Reading a nanobody interface on 4a-hydroxytetrahydrobiopterin dehydratase

An arginine projects from a helix of the target, 4a-hydroxytetrahydrobiopterin dehydratase from Methanomicrobiales, offering a binder both a charged tip and a long aliphatic stem. The binder here is a 126-residue nanobody. Every structure is computed, and every binding outcome is inferred from those models rather than measured.

Target sequence: MELAHQKCTTYKAGSPPLTRKDTLEYLAQVPGWTLKNGHISRTFTLADASACIAFFGEIAALATEEGHFPDICMRESRYVDVSLYTYPAGGLTLNDFIIAARLNAKDTAQ

Starting binder: QVQLVESGGGLVQPGGSLRLSCAASGFSFDDYDDKAMGWFRQAPGQGLEAVAAIFFSNGKKYYADSVKGRFTISRDNSKNTLYLQMNSLRAEDTAVYYCAALILEDDDQGTAKQYWGQGTLVTVSS

A model of the two together, with the target as the first chain:
Amino acid sequence: MELAHQKCTTYKAGSPPLTRKDTLEYLAQVPGWTLKNGHISRTFTLADASACIAFFGEIAALATEEGHFPDICMRESRYVDVSLYTYPAGGLTLNDFIIAARLNAKDTAQ
Amino acid sequence: QVQLVESGGGLVQPGGSLRLSCAASGFSFDDYDDKAMGWFRQAPGQGLEAVAAIFFSNGKKYYADSVKGRFTISRDNSKNTLYLQMNSLRAEDTAVYYCAALILEDDDQGTAKQYWGQGTLVTVSS
């Protein structure tokens, strides 16, 4: 089943993060995302500040729906940096890749 | 230096078949367990879509739902070449197809390097 169609689940302190092999498998399914220092991140380029704010709102709505929140930063009124990590697990989980896949699906609609 | 070179694209009628090849240099398919290779595509006006991947550590394959049963990813380690057999092609398969490699670095850093080919155009049109 594609990642974008899956639902996030709750992770608690002590929950194990993904293995290296699982991380590789999921990372290969989310083009545009890079793995560095145990986080996955992607920068989205938008037309202007209004578009960045609208996208930020879309991310917030998705994060609220799924109960899993990325770190988000707007730069230069045209870039939205999104970083994913599961803090209770101390690493990446399936949730991080589900959100990444959902955001990729929104980008292809543009 | 790592290089990936795609070939085999072209114009084909709906229902037809094509086989894409990706010749890799700068690393051997046998050198690392923690790598994956795959095919991505970009249709006009759309973002990149992951089409198929193969994971070198266990031979596991991934396919996008849109291509399951029609596309087959494979590799020939002796030729350092990745393949994508595309059958029952549809107009929506029209895209530039890219070969990509994803190689995990040191475990302690959680970092991956990405390598991309230049792309090969596949056009499915009557």

Numbering runs sequentially along each chain, with no antibody scheme. Substitutions are always in the binder, and each variant is compared with the parent sequence, meaning the best design so far.

The first variant combines p.Asp34Tyr and p.Phe55Trp. Asp34, in CDR1, forms a salt bridge with target Arg20, while Phe55, in CDR2, rests on target Leu24, Glu25 and Ala28. With both substitutions, the binder is predicted to bind less tightly. No reliable pose emerges, so lost charge and added bulk are only suspects. The parent sequence stays.

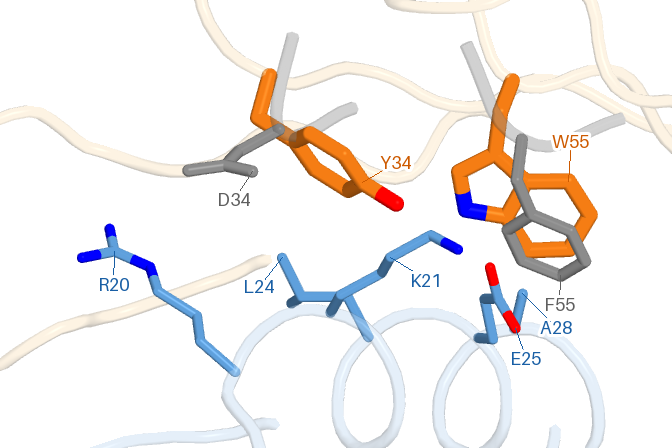
The p.Asp34Tyr and p.Phe55Trp substitutions near target Arg20, Leu24 and Glu25, with old side chains gray, new ones orange and target residues blue. Throughout, dashed lines are the polar contacts of just the one model drawn; only those that persist from model to model count as bonds in the text.

Next, p.Gln109Ser alters a CDR3 residue that makes backbone hydrogen bonds with target loop residues Asn37 and Gly38. Introducing it greatly raises predicted affinity, and it is carried forward. Ser109 only grazes that loop, so its contacts do not explain the gain. Perhaps a small polar residue lets CDR3 settle more easily.

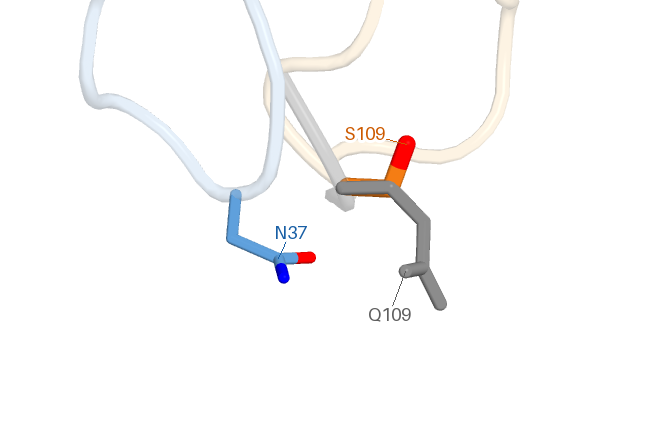
The p.Gln109Ser substitution beside target Asn37.

The pair p.Asp34Glu and p.Lys60Arg alters the salt-bridge partners of target Arg20 and Glu25, respectively. Following these substitutions, the binder is expected to bind more tightly and becomes the parent sequence. Both bridges persist, and new hydrogen bonds join binder Asn58 to target Glu25 and the binder's Asp107 backbone to target Arg20. This wider polar network may account for the gain.

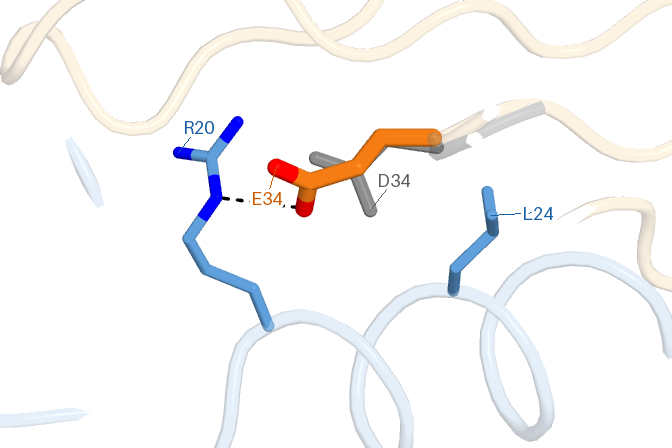
The p.Asp34Glu substitution with target Arg20 and Leu24.

Now come p.Asn58Arg, p.Leu104Phe, p.Ser109Val and p.Thr111Val. Asn58 hydrogen-bonds to target Glu25, and Leu104 lies against target Arg20 and Leu24. Ser109 and Thr111 bond to the target's Asn37 backbone, with Thr111 also touching target Lys36. The combination seems to hurt predicted binding badly and is dropped. Without a dependable pose, no single cause can be identified.

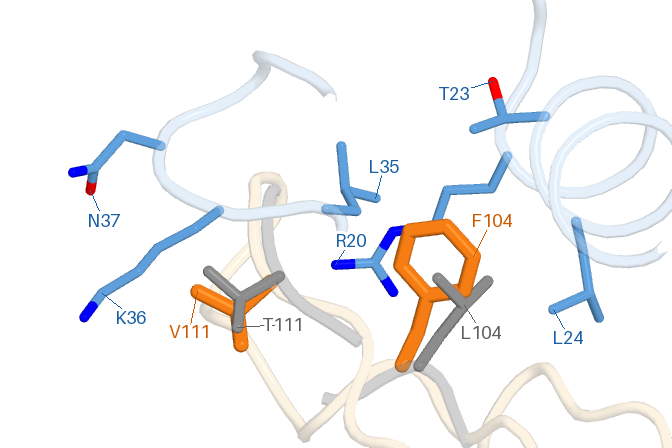
The p.Leu104Phe and p.Thr111Val substitutions among target Arg20, Leu24, Lys36 and Asn37.

In CDR2, p.Tyr62Asp replaces a ring that leans on target Gln29. This variant is flagged as probably far looser in the prediction, and the parent sequence stands. Asp62 finds no steady partner, binder Phe40 and Ala50 lose target Ala28 and Gln29, and Asn58 loses its hydrogen bond. The ring may help seat this whole face on the helix.

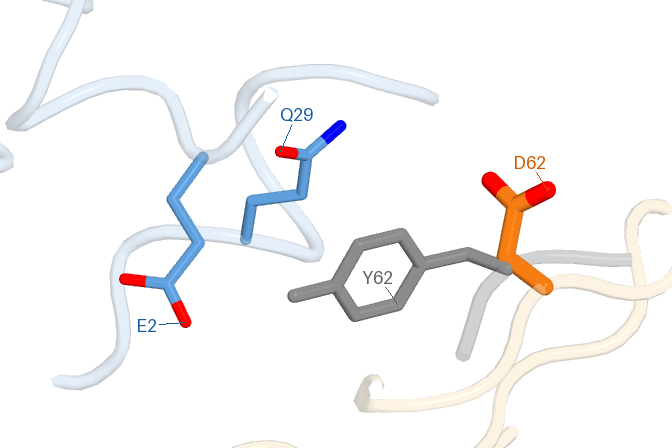
The p.Tyr62Asp substitution with target Glu2 and Gln29.

Another variant carries p.Glu34Asp, p.Asn58Asp, p.Arg60Lys and p.Gly110Leu. Glu34 pairs with target Arg20, Asn58 and Arg60 engage target Glu25, and Gly110 makes backbone bonds with target Asn37 and Gly38. With these substitutions, the modelled binder appears to bind more tightly, and all four are kept.

Leu110 retains the backbone bonds and adds packing against target Arg20, Thr23, Leu35 and Gly38. Asp58 gains a salt bridge to target Lys21, while the restored Asp34 and Lys60 keep their bridges. The added packing and charge pairing plausibly outweigh two repulsions, Asp58 near target Glu25 and Lys60 near target Lys21, though the credit cannot be divided.

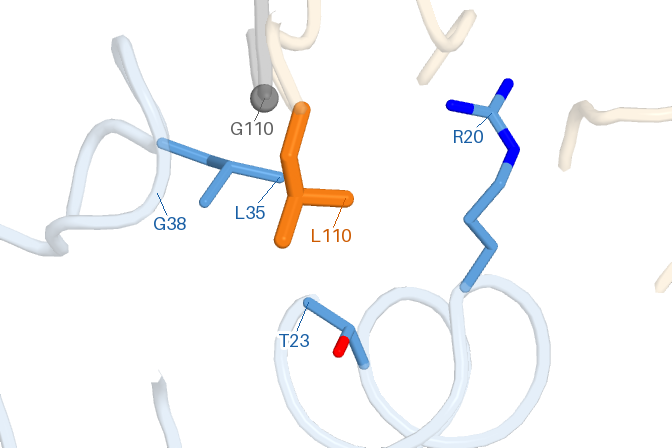
The p.Gly110Leu substitution among target Arg20, Thr23, Leu35 and Gly38.

The substitution p.Ser109His changes a serine whose backbone now bonds to target Gly38. Introducing it sharply lowers predicted affinity, so serine stays. The model yields no trustworthy pose, but the result fits a preference for small side chains here.

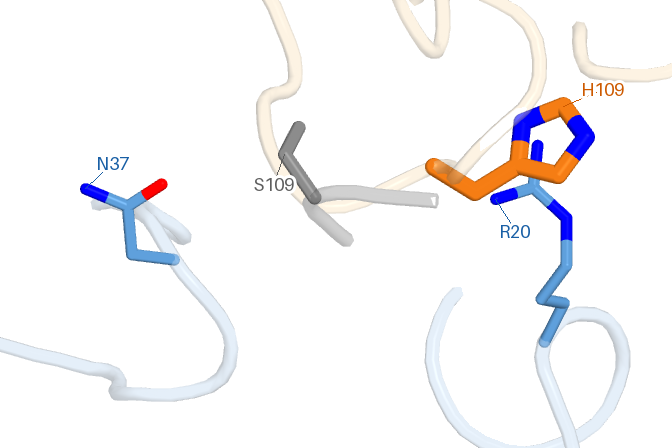
The p.Ser109His substitution overlaid on the parent pose, near target Arg20 and Asn37.

Next are p.Phe55Tyr, at the ring covering target Leu24, Glu25 and Ala28, and p.Ser109Thr, at the backbone link to target Gly38. Following both, the binder is expected to bind about as tightly as the parent sequence, which is retained. Thr109 keeps its link. Tyr55 gains a hydrogen bond to the target's Glu25 backbone but leaves Ala28, and binder Leu102 loses target Leu24, so gains and losses may cancel.

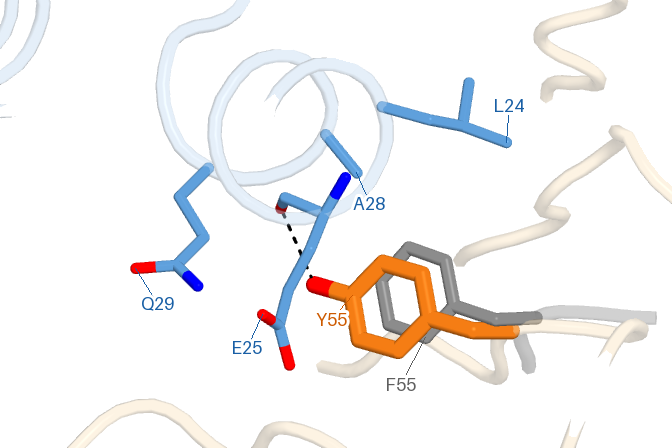
The p.Phe55Tyr substitution over target Leu24, Glu25, Ala28 and Gln29.

Consider p.Ser28Thr, p.Lys60Arg, p.Ser109Leu and p.Thr111Ser together. Binder Ser28 has no steady contact, Lys60 pairs with target Glu25, Ser109 bonds to target Gly38, and Thr111 meets target Lys36 and Asn37. The set seems to hurt predicted binding and is discarded. Thr28 remains unengaged and Arg60 keeps the bridge, but Leu109 merely brushes target Asn37, and Ser111 loses target Lys36. A slacker hold on the loop may be responsible.

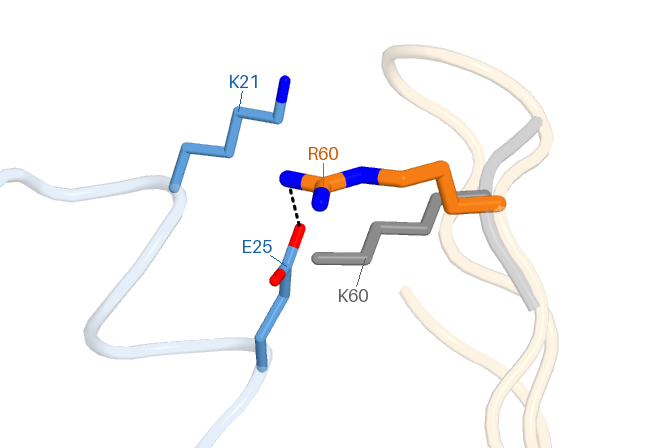
The p.Lys60Arg substitution with target Lys21 and Glu25.

The pair p.Asp34Gly and p.Leu104Val shortens the salt-bridge partner of target Arg20 and the leucine against target Arg20 and Leu24. The prediction flags it as probably much looser, and it is set aside. No reliable pose is found, though glycine cannot supply the charge and valine may not reach the helix.

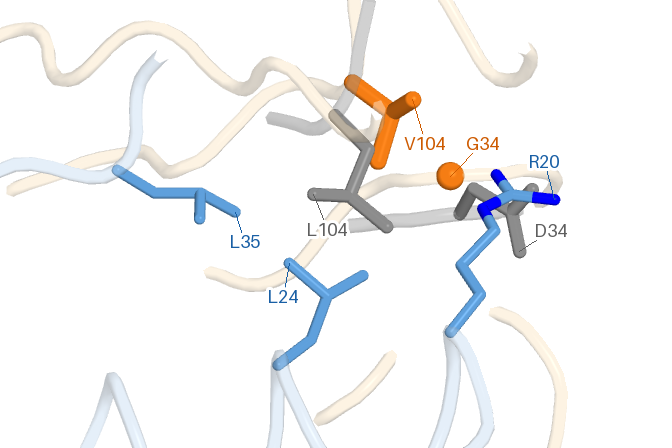
The p.Asp34Gly and p.Leu104Val substitutions near target Arg20, Leu24 and Leu35.

Further along CDR3 are p.Thr111Val and p.Ala112Trp. Thr111 bonds to the target's Asn37 backbone, while Ala112 touches target Leu35 and pairs with its backbone. With these substitutions, predicted binding is far weaker, and neither is kept. There is no credible pose to inspect, but valine lacks threonine's hydroxyl and tryptophan may crowd the strand.

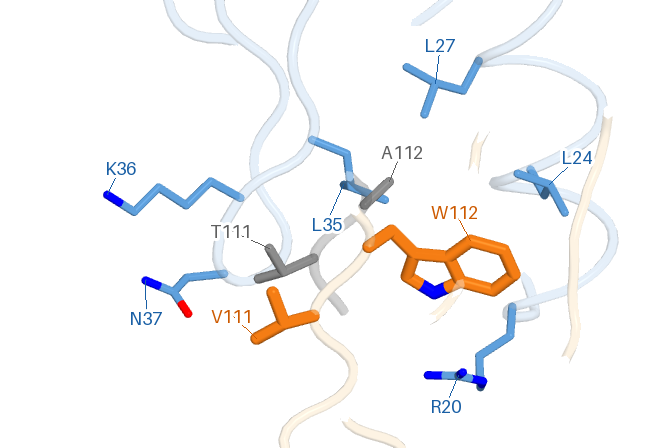
The p.Thr111Val and p.Ala112Trp substitutions overlaid on the parent pose, near target Leu35, Lys36 and Asn37.

Another variant joins p.Lys60Arg, p.Tyr62Asp, p.Leu102Trp and p.Leu104Trp. Lys60 pairs with target Glu25, Tyr62 meets target Glu2 and Gln29, and the leucines together cover target Arg20, Leu24, Leu27 and Ala28. Introducing the set greatly lowers computed affinity, so the parent sequence stays. The pose is unresolved, and since p.Tyr62Asp is already damaging alone, the tryptophans cannot be judged separately.

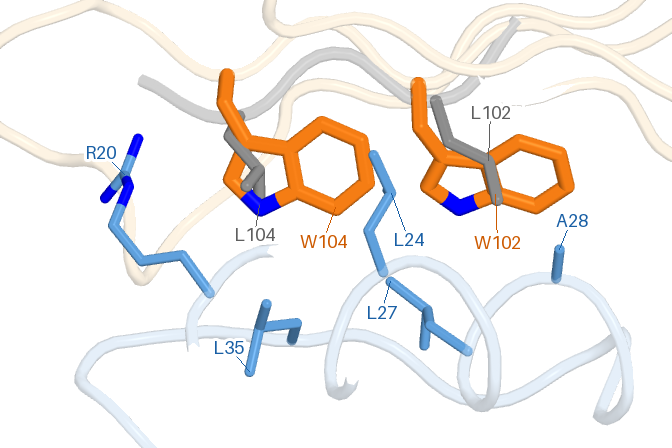
The p.Leu102Trp and p.Leu104Trp substitutions overlaid on the parent pose, near target Arg20, Leu24 and Leu27.

Now take p.Asp34Asn, p.Glu105Asp, p.Leu110Tyr and p.Ala112Val. Asp34, the Glu105 backbone and Leu110 all engage target Arg20, and Ala112 sits on target Leu35. Following these substitutions, the binder is expected to bind less tightly and is not adopted. Tyr110 hydrogen-bonds to target Thr23, and Val112 reaches target Leu24 and Leu27. However, Arg20 loses its salt bridge and its bonds to the binder backbone at 105 and 107, while binder Phe55 and Leu104 leave Leu24. These losses probably outweigh the gains.

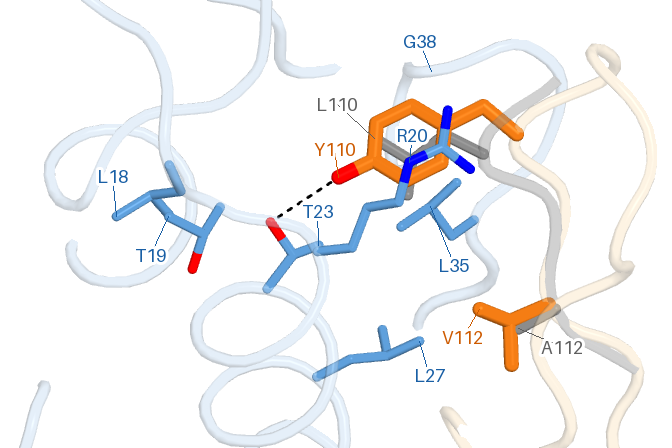
The p.Leu110Tyr and p.Ala112Val substitutions among target Arg20, Thr23, Leu27 and Leu35.

The pair p.Leu102Ile and p.Leu110Trp changes one leucine on target Leu24, Leu27 and Ala28, and another against target Arg20, Thr23, Leu35 and Gly38. The change seems to do little to predicted binding, and the parent sequence remains. Ile102 keeps the same partners. Trp110 gains target Thr19 but gives up packing against Leu35 and Gly38, and binder Ser109 loses its backbone bond, perhaps an even trade.

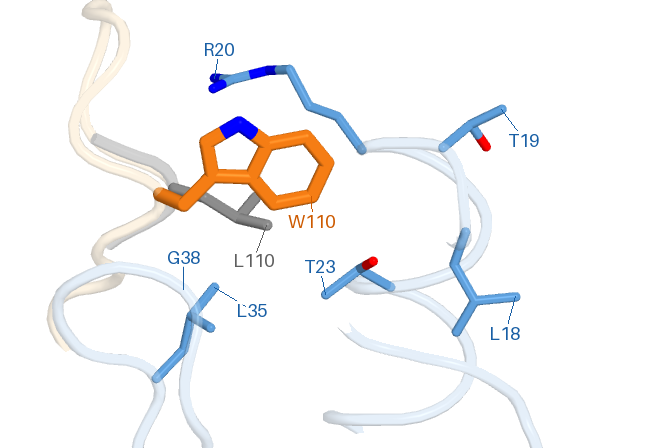
The p.Leu110Trp substitution near target Thr19, Arg20, Thr23 and Leu35.

On its own, p.Leu102Lys replaces the leucine covering target Leu24, Leu27 and Ala28. It is flagged as probably far looser in the model and is dropped. Lys102 still touches Leu27 and Ala28 and bonds to the Leu27 backbone, but loses Leu24. That bond likely cannot repay the cost of placing a charge on a hydrophobic patch.

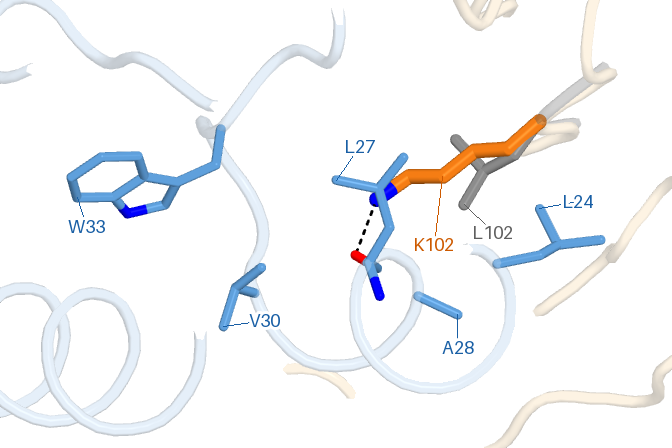
The p.Leu102Lys substitution with target Leu24, Leu27, Ala28 and Trp33.

At the same leucine, p.Leu102Phe presents an aromatic ring to that patch. With it, the modelled binder appears to bind about as tightly, and leucine stays. Phe102 touches target Leu27 and Ala28, although both it and binder Phe55 lose target Leu24. Nonpolar character seems to matter more here than exact shape.

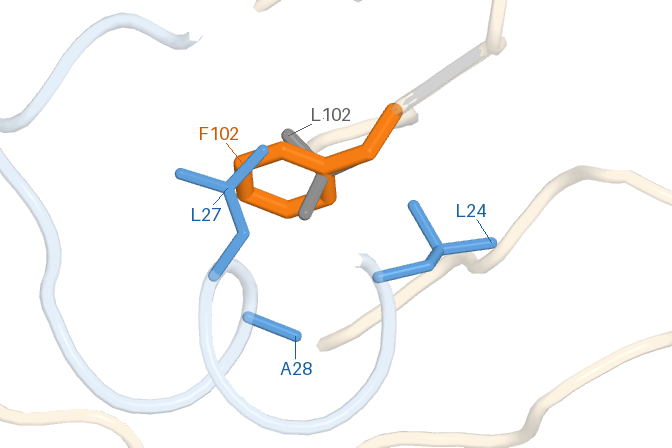
The p.Leu102Phe substitution with target Leu24, Leu27 and Ala28.

The best design overall differs from the start by p.Asn58Asp, p.Gln109Ser and p.Gly110Leu. It is predicted to bind far better than the start, with a confidently modelled interface.

Final binder: QVQLVESGGGLVQPGGSLRLSCAASGFSFDDYDDKAMGWFRQAPGQGLEAVAAIFFSDGKKYYADSVKGRFTISRDNSKNTLYLQMNSLRAEDTAVYYCAALILEDDDSLTAKQYWGQGTLVTVSS

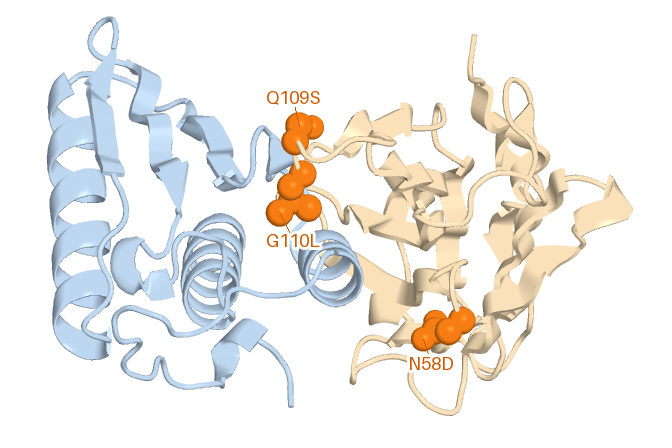
The final complex, with the target pale blue, the binder pale orange and side chains that differ from the start as orange spheres.

The predictions favor a binder that covers target Leu24, Leu27 and Ala28 with hydrophobic side chains: an aromatic ring at 55, leucine, isoleucine or phenylalanine at 102, and leucine at 104. Around that core they favor Tyr62 against target Gln29, an acid at 34 for target Arg20, and Asp58 and Lys60 opposite target Lys21 and Glu25. Along target Leu35 to Gly38, they favor backbone pairing supported by a small polar residue at 109, a sizeable hydrophobic one at 110, threonine at 111 and alanine at 112.

The clearest things to avoid, each tested alone, are lysine at 102, aspartate at 62, and histidine or glutamine at 109. Removing the charge at 34, resizing 104 or enlarging 112 also accompanies weaker predicted binding, though that evidence comes only from combined substitutions.